Antibody variants against a winged helix-turn-helix protein from Alicyclobacillus

This site on an Alicyclobacillus winged helix-turn-helix protein posed a problem of mixed chemistry. Aspartates and arginines lay beside exposed aromatic and aliphatic side chains, so an antibody had to cover greasy surface while accommodating charges of both signs. All structures and binding effects described here were predicted by computation, with no experimental measurements involved.

Target sequence: MRHFVRHGRVMCPRRGLIDVDVCFYCSYLHQVELDKPGPFITCTAPPPATEAERVAYERLGILELAEAIGNVSEACRERGISRKWFYQLKHRFEQEGLQGLAGRSRRPKK

Starting antibody Fv: VH: QVQLQQSGPRLVRPSQTLSLTCAISGDSIATSNSPWSWIRQSPSRGLEWLGRTITAQSIRNDYAVSVKSRITVNPDTSRNQFTLQLNSVTPEDTALYYCARREMPEGADSPYFAYWGQGTLVTVSS VL: QSALTQPASVSGSPGQSITISCTGTSSDPRIIYYVSWYQQHPDKAPKVLLYEASKRPSGVSSRFSGSKSGNTASLTISGLQAEDQADYHCSSRLSATQRVFGGGTKLTVL

In silico complex, binder last:
Amino acid sequence: MRHFVRHGRVMCPRRGLIDVDVCFYCSYLHQVELDKPGPFITCTAPPPATEAERVAYERLGILELAEAIGNVSEACRERGISRKWFYQLKHRFEQEGLQGLAGRSRRPKK
Amino acid sequence: QVQLQQSGPRLVRPSQTLSLTCAISGDSIATSNSPWSWIRQSPSRGLEWLGRTITAQSIRNDYAVSVKSRITVNPDTSRNQFTLQLNSVTPEDTALYYCARREMPEGADSPYFAYWGQGTLVTVSS
Amino acid sequence: QSALTQPASVSGSPGQSITISCTGTSSDPRIIYYVSWYQQHPDKAPKVLLYEASKRPSGVSSRFSGSKSGNTASLTISGLQAEDQADYHCSSRLSATQRVFGGGTKLTVL
């Protein structure tokens, strides 16, 4: 799974916000791409253990994609979400971190 | 215990290459996941991070933008050391040069520079 | 100039508390999120005092504490002692591959 690096930090699904150098101590580290726009690492860490964690990680990936390509509209179009929902997710993340991305339904029952 | 011992010439002429060596004891550059760094210090610029080598997985080097065109940091796993080469030096490269190793406490979210060499004062002068 | 700004000098009397600031030139608070602090006595290599803005490595006195607010990190030394007279440096990441130090602060114990 690709994890984008922003300001030298990466959102680890198991540890939260960490310095990317922490990843060099991790046995799950697979690939490092820090020299191009949209720097990232990939790792083989086991997937999140709970549904709330899985949802939070998926939503974080949307925020990271927008930052990596520098275009919110394109990221939203690619992931099939509205710009309004994107900025709601971004606000929750800024206020509550990874926990703010978990637990709320992202669609009505149908 | 990790210790870093520096060596290299203290006088270098302008336009030549500055070369320094940092020998490691108490740790192995071949097996360590820690970045191995060079940092210099001058009265006018203070401490200045220059670059690092990381030998985890494959060899990776990162360099400060200000020196990126002139710097090389190389690990030497057979001698358990790493080197700094800075090409085309000018008097502005006169500084006290340190090698340093990061430390990563269990559970930490960011490492820090825990081990430093004693420093090598390099003068660039005709 | 460095992306981290420190006062050139500060002073205090024994027993007092003093604070040394480290301010990012960008208003983005993430530049100081994982700041580390180093003490350097004359003719000695730097020694770490704090990492992750406020955590102390083993062996560092609890008289040294750290905090952050906005784009500013602060080192506070309480119960100032003569041996605290030294230079103090902050450091942080600028990006996935770039690290910076502040300009340094000379502390004089009066």

Antibody residues carry a VH or VL label, and unlabelled residues belong to the target. Numbering is sequential along each chain and follows no antibody scheme. Each mutant was made from the current lead and compared with it.

VH M104L, in CDR-H3, improved predicted binding and became the current lead. Methionine had rested against target V22 and Y25, and leucine kept both partners. Its branched, less flexible side chain may have fitted that hydrophobic patch better. The contacts alone did not explain the gain, especially as hydrogen bonds from VH Q57 and VL R30 were lost elsewhere.

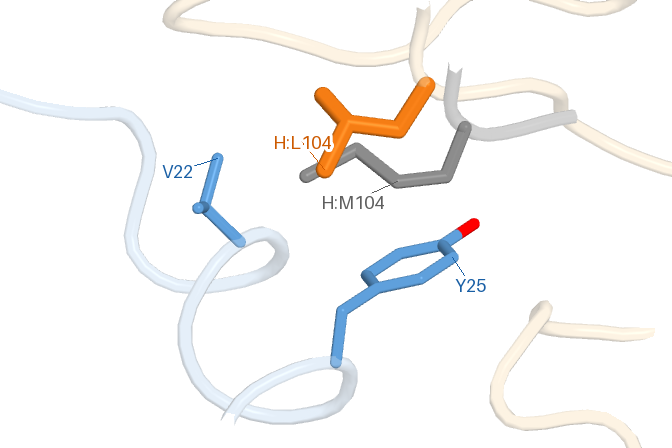
VH M104L is shown with target V22 and Y25, with the old side chain gray, the new one orange and target residues blue, as in all close-ups. Each close-up shows one of several predicted models, with close polar atoms joined by dashes; the text counts only contacts that most of the models share.

VH L104G ranked lower, so leucine stayed. Without a side chain, the position lost its hold on V22 and Y25, and new hydrogen bonds from CDR-H1 did not compensate. Taken together, methionine, leucine and glycine suggested that this patch needed nonpolar bulk, although glycine may also have loosened the loop.

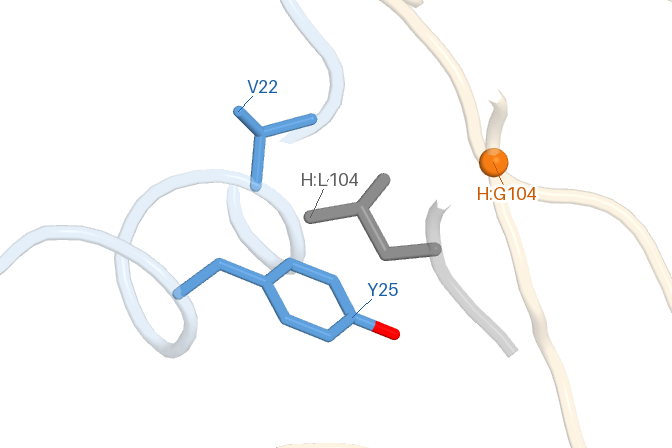
VH L104G is shown with target V22 and Y25.

VH R102M, also in CDR-H3, was predicted to be advantageous and was carried forward. It gave up a salt bridge to D21, leaving methionine only grazing D21 and Y25. Meanwhile, VL R99 gained a salt bridge to D19, VH S34 a hydrogen bond to Y25, and VL R30 a backbone hydrogen bond to R9. Since D21 already had other arginine partners, this one may not have repaid the cost of shedding its water.

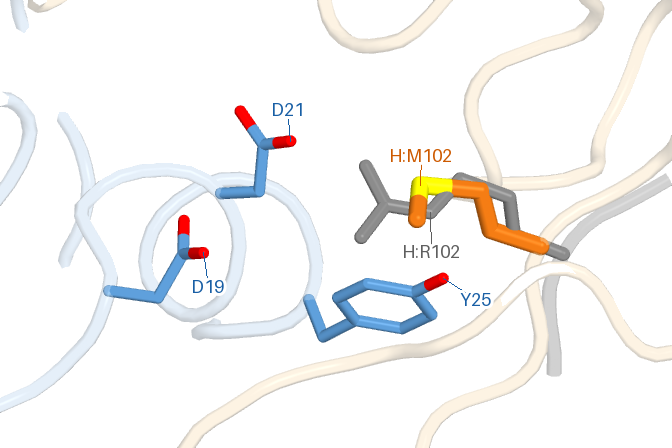
VH R102M appears beside target D19, D21 and Y25.

With VH N33D in CDR-H1, predicted binding was unchanged, and the edit was not kept. Asparagine had touched both F24 and Y25, whereas the similarly sized aspartate touched only Y25. Neither the added charge nor the lost contact seemed to matter much.

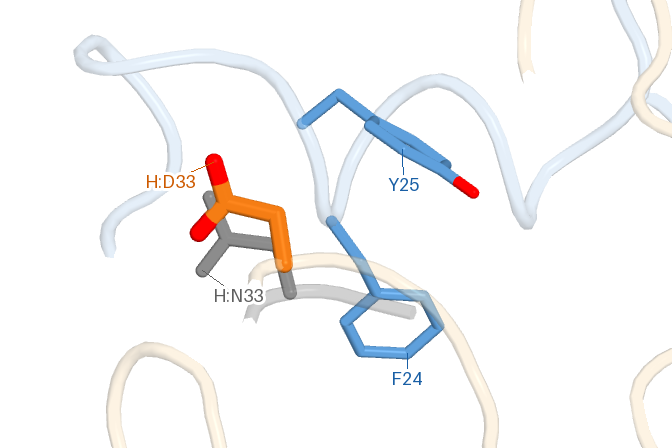
VH N33D appears beside target F24 and Y25.

The CDR-L1 mutant VL I31Y+Y34R ranked about level with the current lead and did not replace it. VL Y34 had lain against R9 and I18 and hydrogen-bonded to the L17 backbone, while arginine merely brushed L17. However, the new VL Y31 reached H7, where isoleucine had only skimmed R9, and VL Y33 took over the bond to L17. Gains and losses may have cancelled, though neither edit was tested alone.

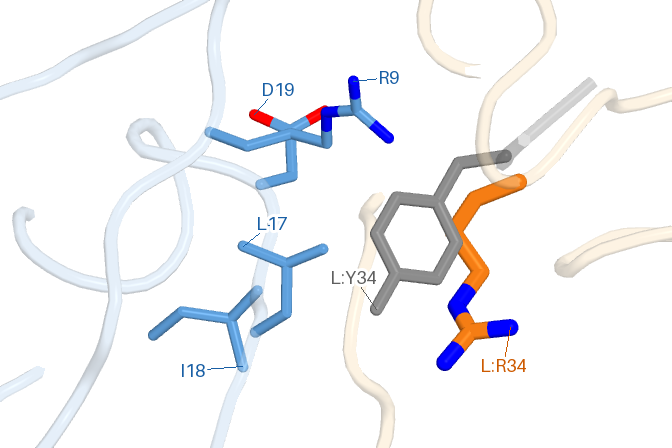
VL Y34R is drawn with target R9, L17, I18 and D19.

VH Q57H, in CDR-H2, was predicted to be tolerated, with no gain to carry forward. Histidine preserved glutamine's contact with L29 but lost the hydrogen bond to its backbone, suggesting that this bond contributed little.

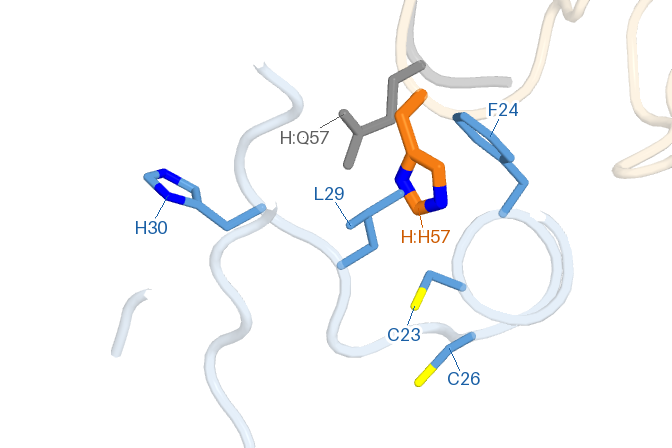
VH Q57H is drawn with target residues including F24, L29 and H30.

VH Q57N left predicted binding unchanged, and glutamine remained. The shorter amide exchanged the L29 hydrogen bond for bonds to the backbones of F24 and C26, while touching F24 and L29. Such bonds replace ones that were made with water, which may be why they brought no net benefit.

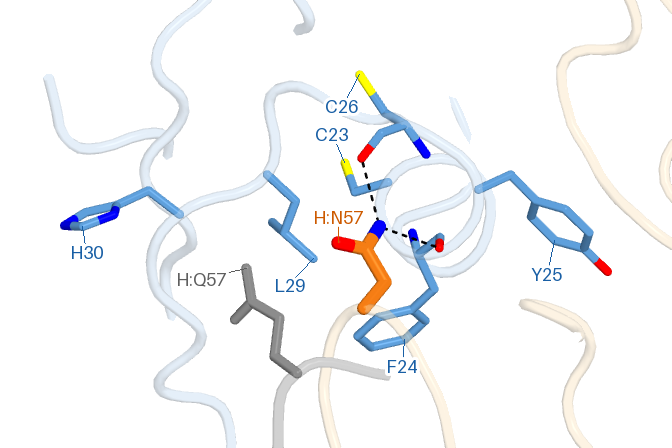
VH Q57N is shown with target residues including F24, C26 and L29.

VH P111K, in CDR-H3, was predicted to be severely damaging and was dropped. Proline had sat against D19 and D21, where a lysine might look attractive on charge alone. The mutant could not be placed reliably on the target, so its contacts were unknown. Plausibly, the compact, rigid ring shaped the loop in a space that could not hold a long side chain.

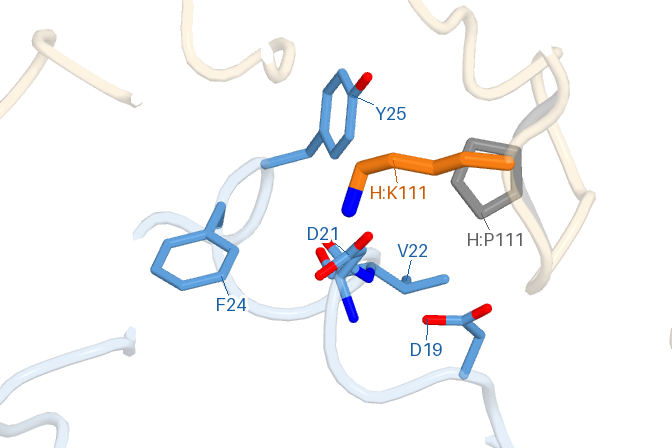
VH P111K is laid onto the earlier design's pose, with target D19, D21, V22, F24 and Y25.

VH P35I+Q57L ranked higher, and both edits entered the current lead. In CDR-H1, isoleucine retained proline's contact with Y25 and added D21. In CDR-H2, leucine gave up the backbone hydrogen bond to L29 but lay along L29, H30 and Q31. Target Y25 also gained contact with VH P111 and a backbone hydrogen bond with VH M102, while losing its bond to VH S34. A broader fit may have outweighed the lost polar contacts, but the benefit could not be assigned to either edit.

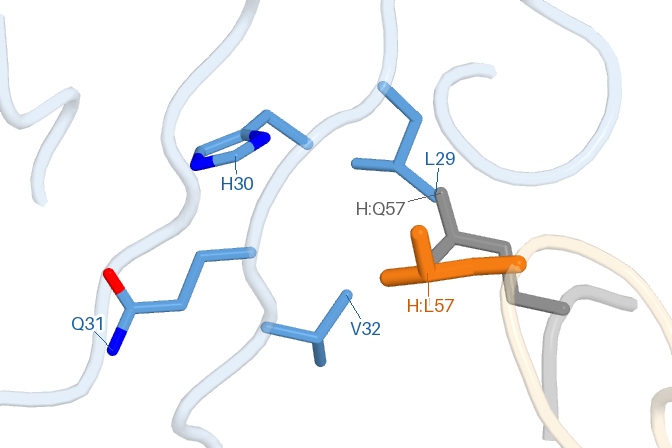
VH Q57L appears beside target L29, H30, Q31 and V32.

VH A108S made no real difference to the ranking and was not retained. Both residues at this CDR-H3 position hydrogen-bonded to R15 through the backbone, so the added hydroxyl apparently had little to do.

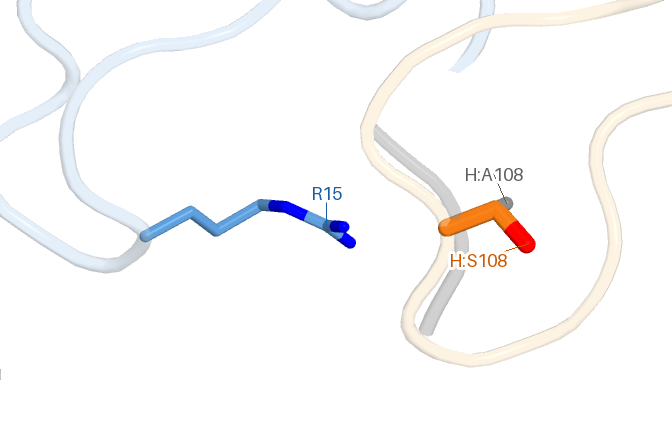
VH A108S appears beside target R15.

VH S110R+VL Y33R reduced predicted binding, and the current lead stood. The CDR-H3 arginine still touched D19 but lost serine's hydrogen bond to it, while the CDR-L1 arginine replaced a tyrosine that had scarcely reached R9. Both new charges ended up near R9, and VL Y34 lost its contacts with L17 and I18. Repulsion was a likely cause, though each edit's share was unresolved.

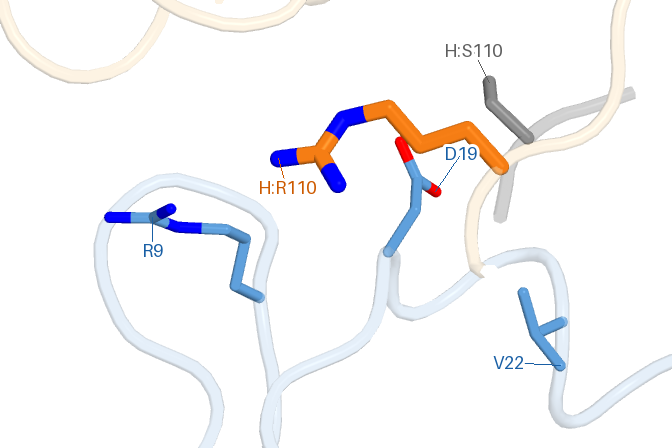
VH S110R is drawn with target R9, D19 and V22.

For VL R93L in CDR-L3, predicted binding was about the same, so arginine stayed. Leucine touched G8 and D19 but could not keep the salt bridges to D19 and D21. Elsewhere, VL D28 gained a salt bridge to R9, and VL R30 no longer crowded that like charge. These shifts, or the remaining arginines around the aspartates, may have covered the loss.

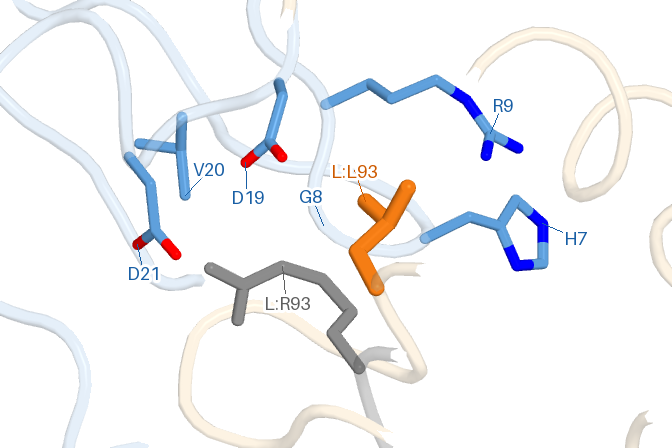
VL R93L is drawn with target residues including G8, D19 and D21.

VL Y33F was predicted to be tolerated but was not adopted. Like tyrosine, phenylalanine made only glancing contact with R9, so the hydroxyl appeared dispensable.

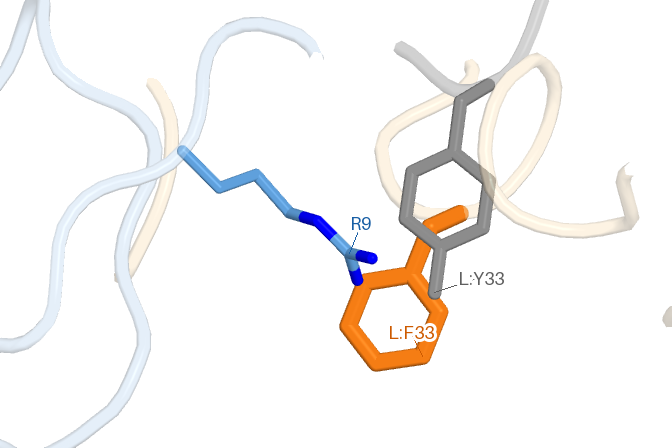
VL Y33F is shown with target R9.

VL Y33Q ranked alongside the current lead without displacing it. Glutamine turned the faint contact with R9 into a hydrogen bond, perhaps one too exposed to water to add much.

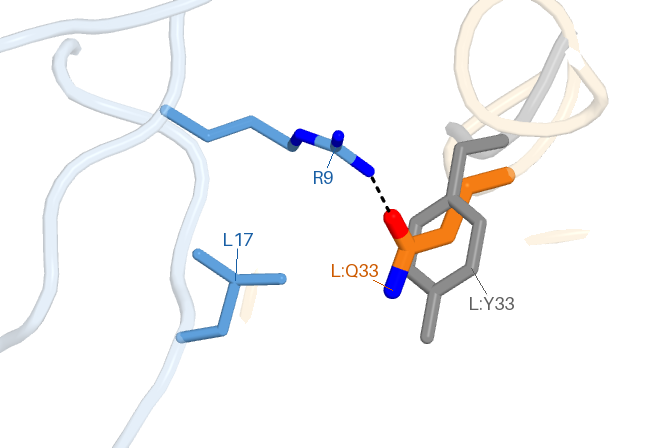
VL Y33Q is shown with target R9 and L17.

VH G107W, in CDR-H3, left predicted binding unchanged and was set aside. Tryptophan leaned against R15 in place of glycine's backbone hydrogen bond, and VH D109 lost its salt bridge to the same arginine. The new aromatic contact seemed only to offset the polar ones it displaced.

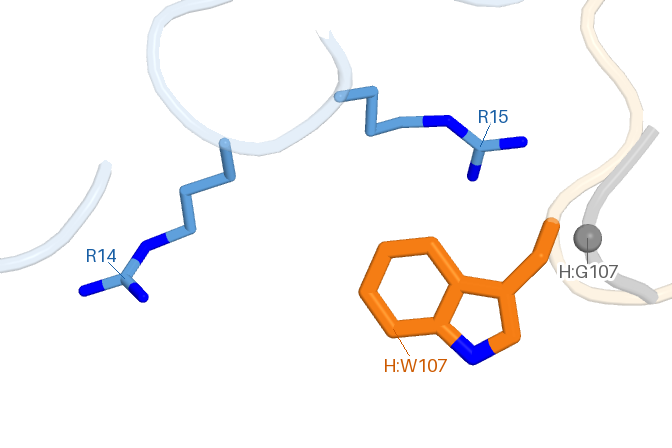
VH G107W appears beside target R14 and R15.

The best design overall carried VH P35I+Q57L+R102M+M104L with VL unchanged. It ranked far higher than the start, and its interface was predicted with moderate confidence.

Final antibody Fv: VH: QVQLQQSGPRLVRPSQTLSLTCAISGDSIATSNSIWSWIRQSPSRGLEWLGRTITALSIRNDYAVSVKSRITVNPDTSRNQFTLQLNSVTPEDTALYYCARMELPEGADSPYFAYWGQGTLVTVSS VL: QSALTQPASVSGSPGQSITISCTGTSSDPRIIYYVSWYQQHPDKAPKVLLYEASKRPSGVSSRFSGSKSGNTASLTISGLQAEDQADYHCSSRLSATQRVFGGGTKLTVL

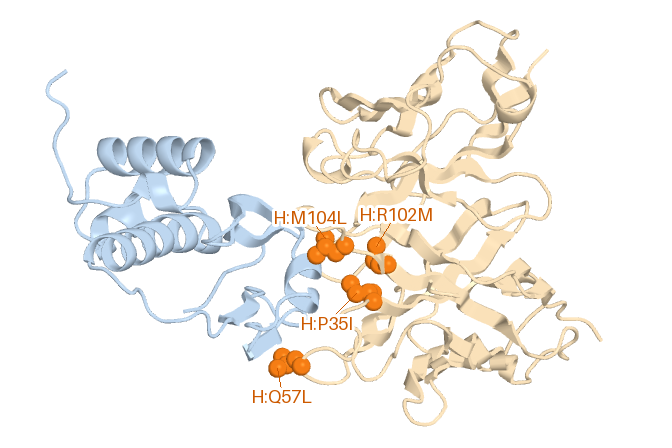
The whole final complex is shown with the target pale blue, the antibody pale orange and side chains that differ from the start as orange spheres.

For this target, the predictions favored nonpolar side chains around V22, Y25 and the stretch from L29 to Q31. That meant leucine at VH 104, methionine over arginine at VH 102, and isoleucine at VH 35 together with leucine at VH 57. They also strongly favored proline over lysine at VH 111, against D19 and D21.

The best model met those aspartates with VH R52, VL R93 and VL R99, plus a hydrogen bond from the small VH S110, although VL R93 was replaceable by leucine. VH D109 paired with R15, VH I54 covered F24, and VH R60 lay across F24, V32 and L34 while pairing with D35, but these positions were never varied. The edits tried at VH 33, 107 and 108, and the uncharged ones at VL 33, made little difference.

The predictions argued against stripping the side chain from VH 104, putting lysine at VH 111, or adding arginines together near target R9. They gave no reliable reward for an extra hydrogen bond, and instead favored close nonpolar fit beside charges that already had partners.